# Designing a minibinder against signal peptidase I

The target is signal peptidase I from Bacillaceae, possibly a single domain of it.

Target sequence: MKRKRRLNMLAVGISVITILTYYYTFTFSQVIGQSMSPTIKHEQWIVSNRISYWFNQPKRGDIVVIKHKDQKYVKRIIGLPNETIEIIDQQLYIDDVPYTQRFITNSSSFWTHDIPKTKVPSHSYYVLGDNRIMSNDSRYELGFINKADIIGRAEFIIYPLSDWKVIH

Starting binder: QEEEDKKMLDEIKQKILEANKAGDKEAFIEAMKEFKEFLEGRDPKYFKEFLKFAEENGIQVWKWKQ

In silico complex, binder last:
């Protein structure tokens, strides 16, 4: 009796959480830290879309919310599954082809240490912060990001009002 | 004026909540634009009030490391 009632209560709880999560598509977050500066600055408020990748794959240049060891990070996707990523003398190479990072807007904060040639696993992504010197990202502890750990796409800056804009 | 501002904010809050529940991105963007226009020139307390409203209604409001 008590065990079956606990299982029924658990099933109802999971169902309610699933429904609520589905209906609350957009989240509000205050960004703490410098890793995406100047694109997203410390203490700005952003809106993220939790269902962006339920039926689509993350694209190069997307800014994504990542869950890693009970913490959340916001980083830019640079490497896609099965690609080889390398940076030599500020030039990004993807599968040995030079790639122009058109999503940056401030070259001085974009200075990037060389990245040795690295193969991105299947179902995983290589991410970098836009503030290349200040970011803890795939170059370090964060490592490759499994798609399952990408929990949303950052879409808007909404506060302070002077900074209100669509994130690209 | 304060009473009218509260009423306008309540209407905007409901539009945002409804669009968020529906997953309707276009309606959400429209409601957020109304919120932005409401906030322009007004006390920043209204943004804090909105965040409290969002949390109370189950919308996720996060603070995290970058």
């Amino acid at each position: 009796m008590k065990r079956k009632r606990r299982l029924n209560m658990l099933a109802v709880g999971i169902s309610v959480i699933t429904i609520l999560t589905y209906y609350y598509t957009f989240t509000f977050s205050q960004v703490i830290g410098q890793s995406m500066s100047p694109t997203i600055k410390h203490e700005q408020w952003i809106v993220s879309n939790r269902i962006s990748y339920w039926f689509n794959q993350p694209k190069r240049g997307d800014i994504v919310v990542i869950k890693h060891k009970d913490q959340k990070y916001v980083k830019r996707i640079i490497g896609l599954p099965n690609e080889t990523i390398e940076i030599i003398d500020q030039q990004l190479y993807i599968d040995d082809v030079p790639y122009t990072q058109r999503f940056i807007t401030n070259s001085s904060s974009f200075w990037t240490h060389d990245i040795p040639k690295t193969k991105v696993p299947s179902h995983s992504y290589y991410v970098l912060g836009d503030n290349r010197i200040m970011s803890n990202d795939s170059r370090y502890e964060l490592g490759f990001i499994n798609k399952a750990d990408i929990i949303g796409r950052a879409e808007f800056i909404i506060y302070p009002l002077s900074d209100w804009k669509v994130i690209h | 004026q304060e009473e009218e501002d509260k009423k306008m904010l309540d209407e905007i809050k409901q539009k945002i909540l409804e669009a968020n529940k529906a997953g309707d991105k276009e309606a959400f963007i429209e409601a957020m634009k109304e919120f932005k226009e409401f906030l322009e020139g007004r006390d920043p307390k209204y943004f804090k009030e909105f965040l409290k409203f969002a949390e109370e209604n189950g919308i996720q409001v996060w603070k995290w490391k970058q």

All structures and outcomes here are computed by a structural model, so they are plausible but unconfirmed by experiment.

## 1. F47L

What happens when leucine replaces F47 in the binder's third helix?

Result: Computed binding drops sharply. F47 rests against target W45, I158 and Y159, whereas the variant cannot be placed reliably. Leucine probably cannot cover this aromatic patch as a ring does.

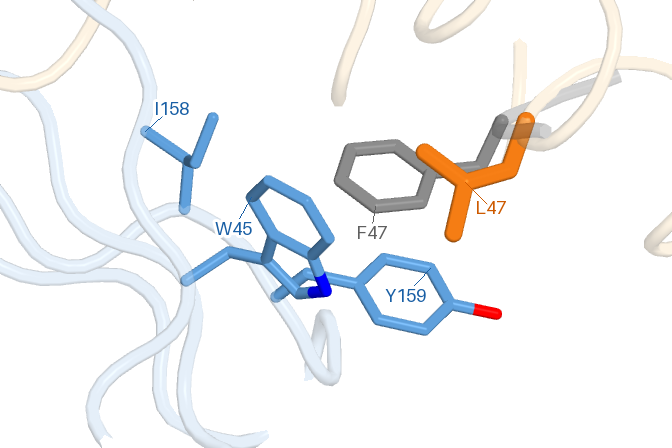
F47L overlaid on the earlier pose, with the old side chain gray, the new one orange and target W45, I158 and Y159 blue. Dashes in these pictures mark polar contacts in a single prediction; some don't hold up in repeat predictions, and the text doesn't count them.

## 2. K21L

Does removing a charge from the first helix with K21L matter?

Result: Predicted affinity is essentially unchanged, so the starting design remains the running best. Leucine gives up lysine's contact with target Y24, which seems dispensable, while binder W64 picks up target V31.

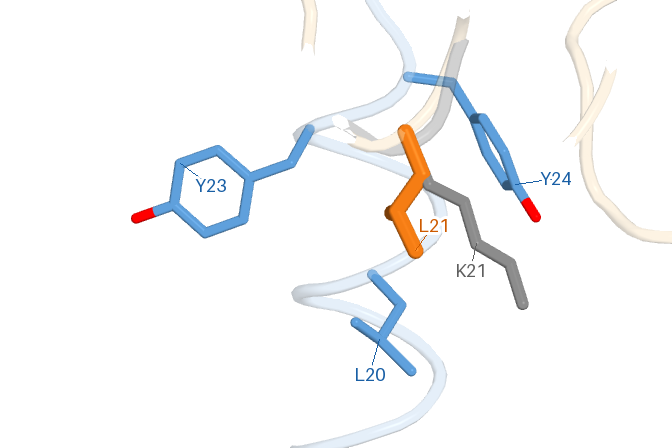
K21L beside target L20, Y23 and Y24.

## 3. F28Y

What does one added hydroxyl, F28Y in the binder's second helix, do?

Result: It is predicted to destabilize the complex severely. The phenylalanine nestles among target F26, F28 and V47, and tyrosine yields no dependable pose. Burying a polar group among these greasy residues is probably costly.

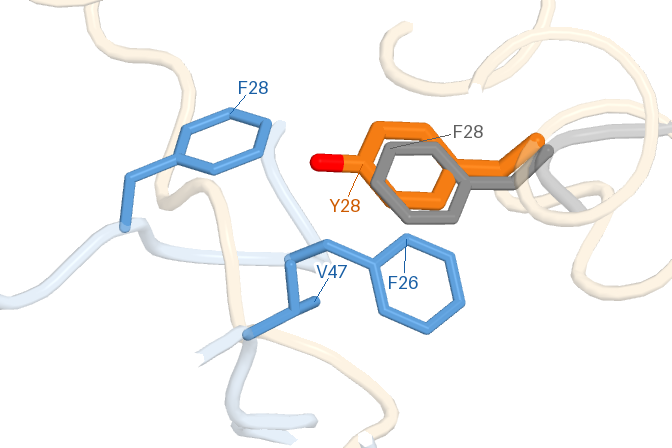
Binder F28Y overlaid on the earlier pose, with target F26, F28 and V47.

## 4. W64I

How does the binder's strand respond to the smaller, branched side chain of W64I?

Result: Predicted affinity increases greatly, and this becomes the running best. Isoleucine keeps tryptophan's contacts with target S29, V65, K72 and V74, trades I46 for V31 and Y73, and adds backbone hydrogen bonding to Q30 alongside that to I32. Binder K63 also reaches target I32. Isoleucine favors strand geometry, and its compact shape may let the backbones pair more closely.

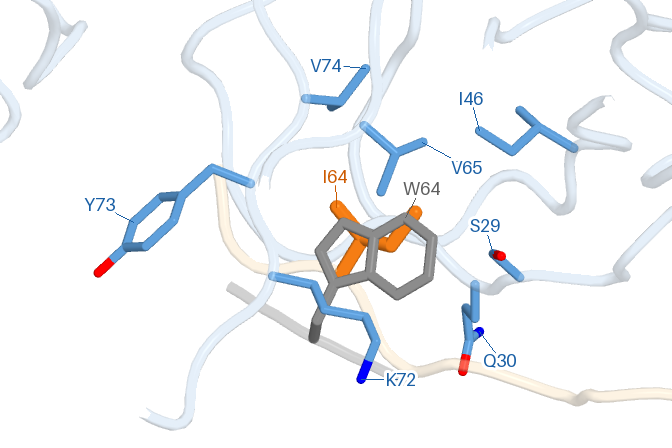
W64I among target S29, Q30, I46, V65, K72, Y73 and V74.

## 5. A54R

With I64 carried forward, what does A54R do in the third helix?

Result: Computed binding falls steeply. Alanine sits against target F28, and with arginine no convincing complex forms. A long, charged side chain probably fits poorly against that ring.

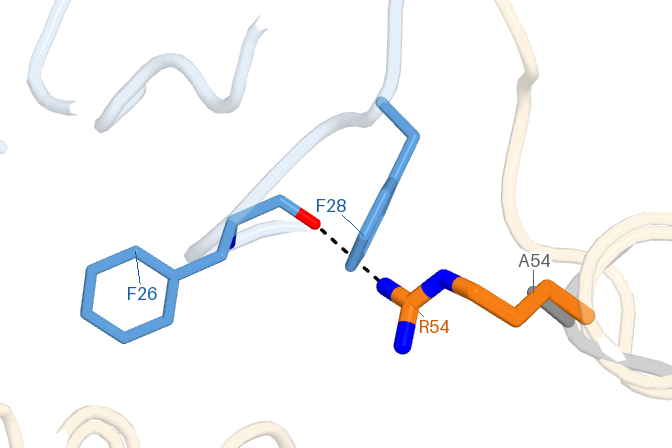
A54R near target F26 and F28.

## 6. W62N

What if W62N puts a small polar residue on the strand?

Result: Predicted affinity holds about level, and the substitution is not kept. Tryptophan's packing against target T27, R50, V65, K72 and I151 disappears, but backbone bonds to F28 and Q30 persist. A new hydrogen bond to target S29 may compensate.

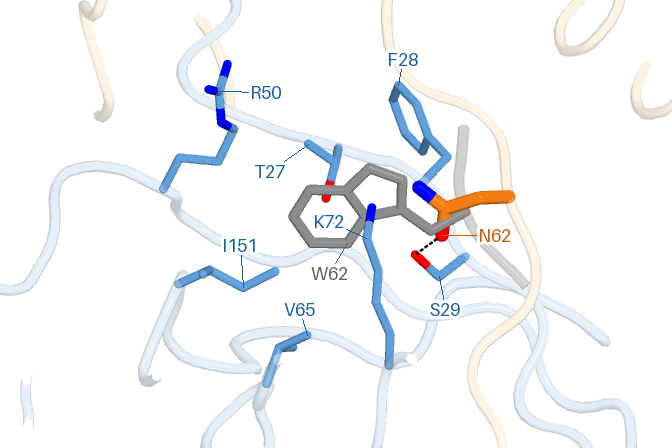
W62N with target T27, F28, S29, R50, V65, K72 and I151.

## 7. D5N

Does neutralizing an acid early in the first helix, D5N, change anything?

Result: Computed binding hardly moves, and the running best stands. Neither residue steadily touches the target, although binder K63 loses its contact with target I32.

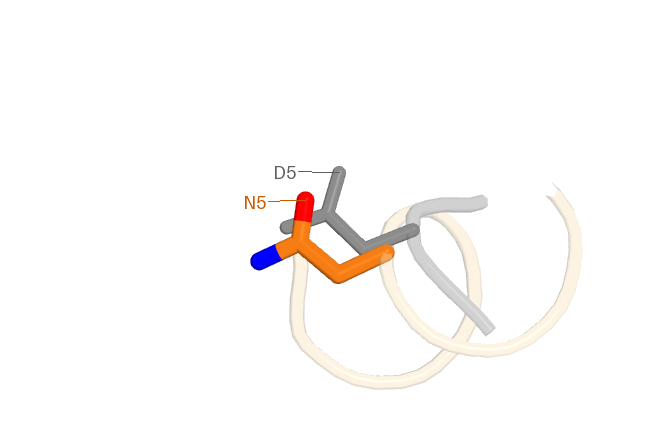
D5N, with no target residue near enough to draw.

## 8. F28V, L51W and W62L

How do two helix substitutions, F28V and L51W, combine with W62L on the strand?

Result: They are predicted to diminish binding greatly, leaving no trustworthy pose. Previously, binder F28 met target F26, F28 and V47, binder L51 met target F28 and W45, and binder W62 lay along the target strand. A cavity at 28 or crowding at 51 is plausible, but the effects cannot be separated.

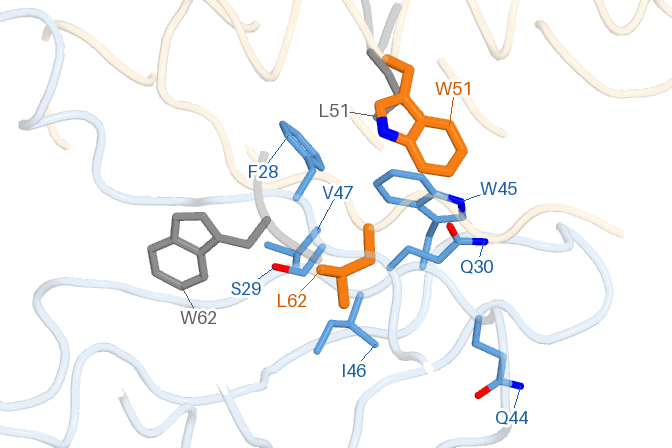
W62L and L51W overlaid on the earlier pose, near target F28, S29, Q30 and W45.

## 9. L39F, E40L and K63A

What about L39F and E40L, where the second helix ends, plus K63A on the strand?

Result: Predicted affinity decreases markedly. Binder L39 was seated against target L161, which F39 only grazes, as position 40 does before and after. Binder A63 loses lysine's packing with target I32. New contacts elsewhere, with target L161, F28 and Q71, apparently do not make up the difference.

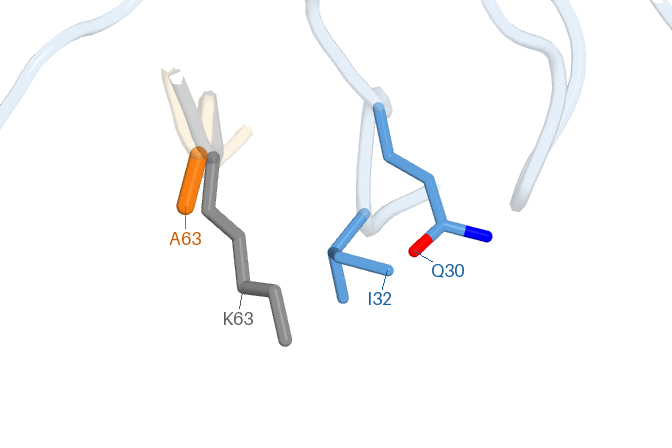
K63A beside target Q30 and I32.

## 10. L17Y, K36M and L39F

What follows from L17Y in the first helix with K36M and L39F in the second?

Result: The trio is predicted to destabilize the complex strongly. The original residues touch target Y24, W164 and L161 respectively, while the variant's placement is uncertain. L39F recurs from step 9, which makes it a suspect without isolating it.

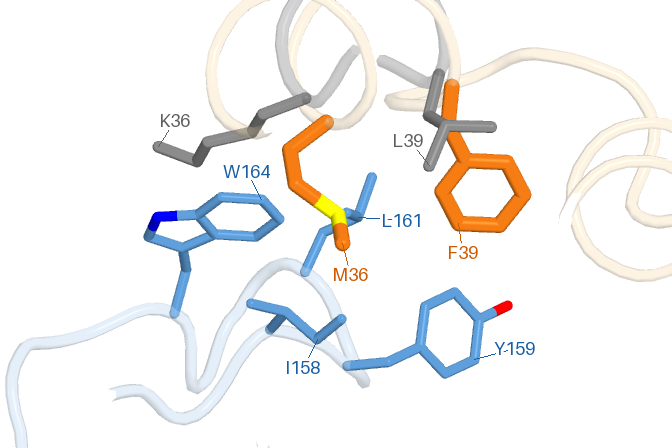
K36M and L39F overlaid on the earlier pose, near target I158, Y159, L161 and W164.

## 11. L51V

What does shortening a third-helix side chain with L51V do?

Result: Computed binding stays about the same, and leucine is retained. Valine loses target F28 but still reaches W45, which suggests that a smaller hydrophobic residue suffices.

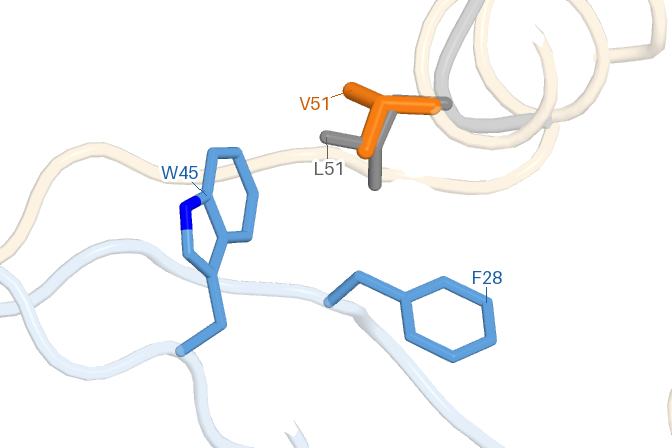
L51V beside target F28 and W45.

## 12. K36R, W62D and I64M

How does K36R in the second helix fare alongside W62D and I64M on the strand?

Result: Predicted affinity is little changed, so the running best stands. Arginine preserves the contact with target W164. Aspartate sheds most of tryptophan's packing but hydrogen-bonds to target S29 and forms a salt bridge with K72. Methionine occupies much of isoleucine's site, exchanging target V31 and Y73 for I46. The intact backbone pairing may explain this tolerance.

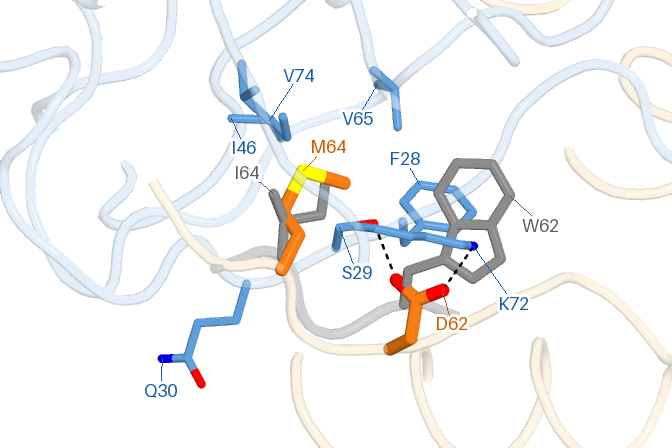
I64M and W62D near target S29, I46, V65, K72 and V74.

## 13. L17M, N20V and K65I

What if the first helix takes L17M and N20V, and the strand K65I?

Result: Computed binding goes far down. Valine lacks asparagine's amide, and position 20 loses its hydrogen bonds to the backbone of target T25 and F26. Binder positions 17, 21, 57 and 59 all let go of target Y24, while binder I65 keeps its backbone bond to target K72. The damage seems centered on the first helix, though no single substitution can be blamed.

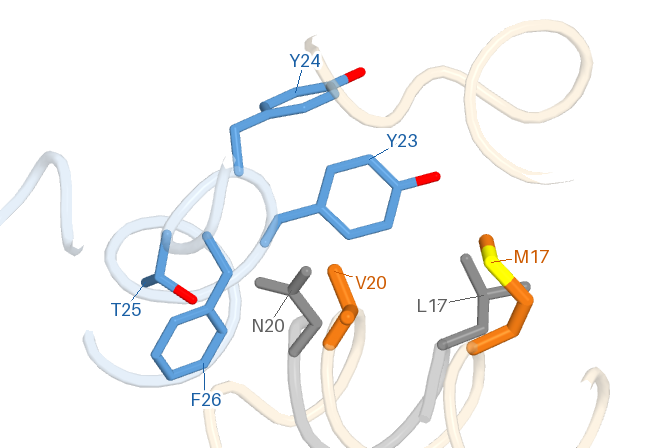
N20V and L17M near target Y23, Y24, T25 and F26.

## 14. N20W, W62Y and I64F

How do three aromatic substitutions, N20W, W62Y and I64F, behave together?

Result: Predicted affinity decreases steeply, and no reliable pose emerges. Binder N20 had bonded to target T25 and F26, and positions 62 and 64 had paired with the target strand. Losing the amide or crowding position 64 could each contribute.

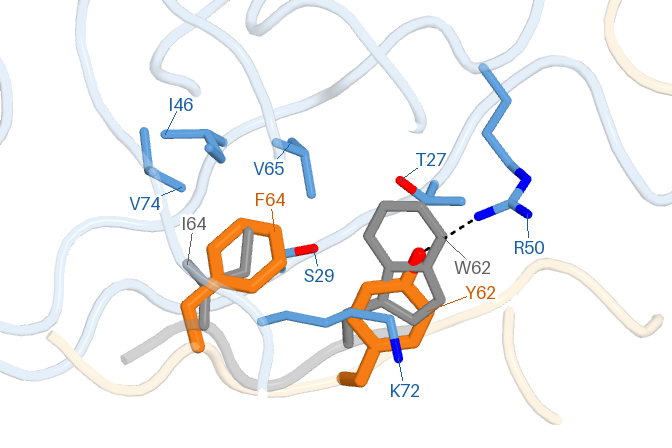
I64F and W62Y near target T27, S29, V65, K72 and V74.

## 15. I64R

What happens when I64R brings a positive charge to the strand?

Result: It is predicted to diminish binding drastically. Arginine merely brushes target Q30 and I32, losing isoleucine's packing and backbone bonds, and binder W62 and K63 lose contacts too. The largely nonpolar pocket probably excludes the charge, loosening the strand.

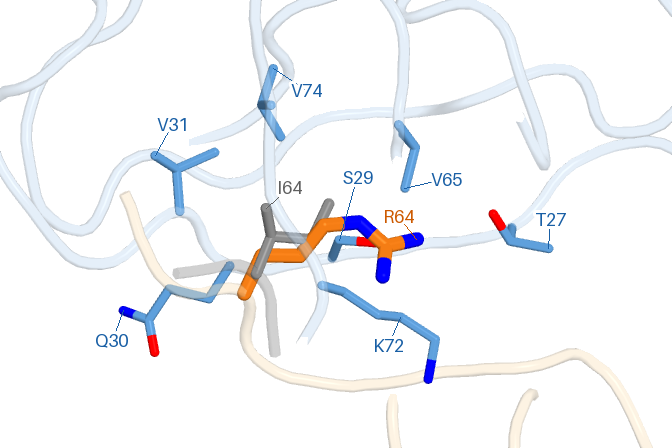
I64R near target S29, Q30, V31, V65, K72 and V74.

## 16. E49Q, W62F and Q66A

What comes of E49Q in the third helix, W62F on the strand and Q66A at the C-terminus?

Result: They are predicted to boost binding, and all three enter the running best. Position 49 has no steady target contact either way. Binder F62 covers less than tryptophan, touching target T27, S29 and K72, but keeps its backbone bonds.

Binder A66 stops packing against target I32 and gains hydrogen bonds from its backbone to target S35 and K75. Binder K65 adds bonds to target Q71 and the V74 backbone, while binder A54 leaves target F28. Smaller side chains may let the tail settle closer, but the credit belongs to the set.

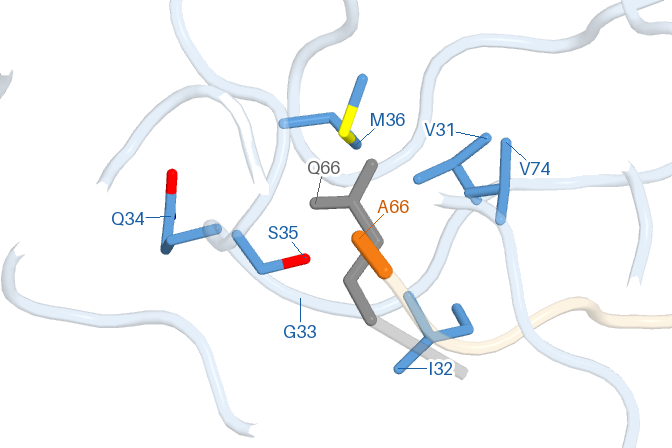
Q66A near target I32, G33, S35 and V74.

## 17. N20S, F62Y and I64G

How does this design respond to N20S in the first helix with F62Y and I64G on the strand?

Result: Computed binding goes down, and none is kept. Serine preserves hydrogen bonds to target T25 and F26 but loses packing against Y24 and F26. Tyrosine adds a hydrogen bond to target T27 and a contact with V65. Glycine retains the backbone pairing but empties the pocket, and binder A66 loses its packing and its bond to target K75. The vacant pocket is a likely, though unisolated, cause.

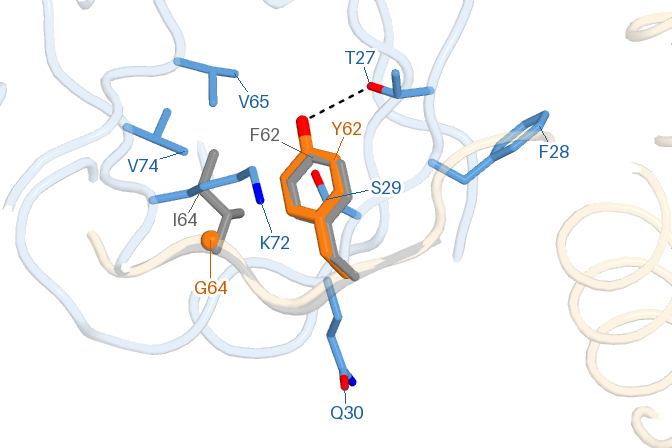
F62Y and I64G near target T27, S29, V65, K72 and V74.

## What the target wants

The best design comes from step 16 and carries E49Q, W62F, W64I and Q66A. Its predicted affinity is far above that of the start, and its interface is modelled with confidence.

Final binder: QEEEDKKMLDEIKQKILEANKAGDKEAFIEAMKEFKEFLEGRDPKYFKQFLKFAEENGIQVFKIKA

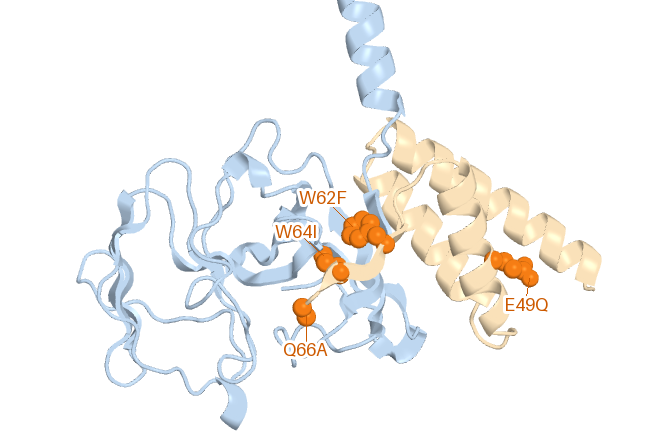
The final complex, with the target pale blue, the binder pale orange and side chains that differ from the start as orange spheres.

The predictions favor a binder whose residues 60 to 66 pair, backbone to backbone, with target F28, Q30 and I32 on one side and K72 and V74 on the other. Binder position 64 does best with a medium-sized hydrophobic residue: isoleucine, or perhaps methionine. Position 62 accepts aromatic or small polar side chains, and alanine suits 66, at least in combination.

On the binder's helices, the predictions favor phenylalanine at 28 and 47 against the target's aromatic patches, leucine or valine at 51, and alanine at 54. Combined substitutions also suggest keeping a hydrogen-bonding asparagine at 20 and leucine at 17 and 39.

The clearest things to avoid are arginine at 54 or 64, tryptophan's bulk at 64, a hydroxyl on the ring at 28, and leucine in place of the ring at 47.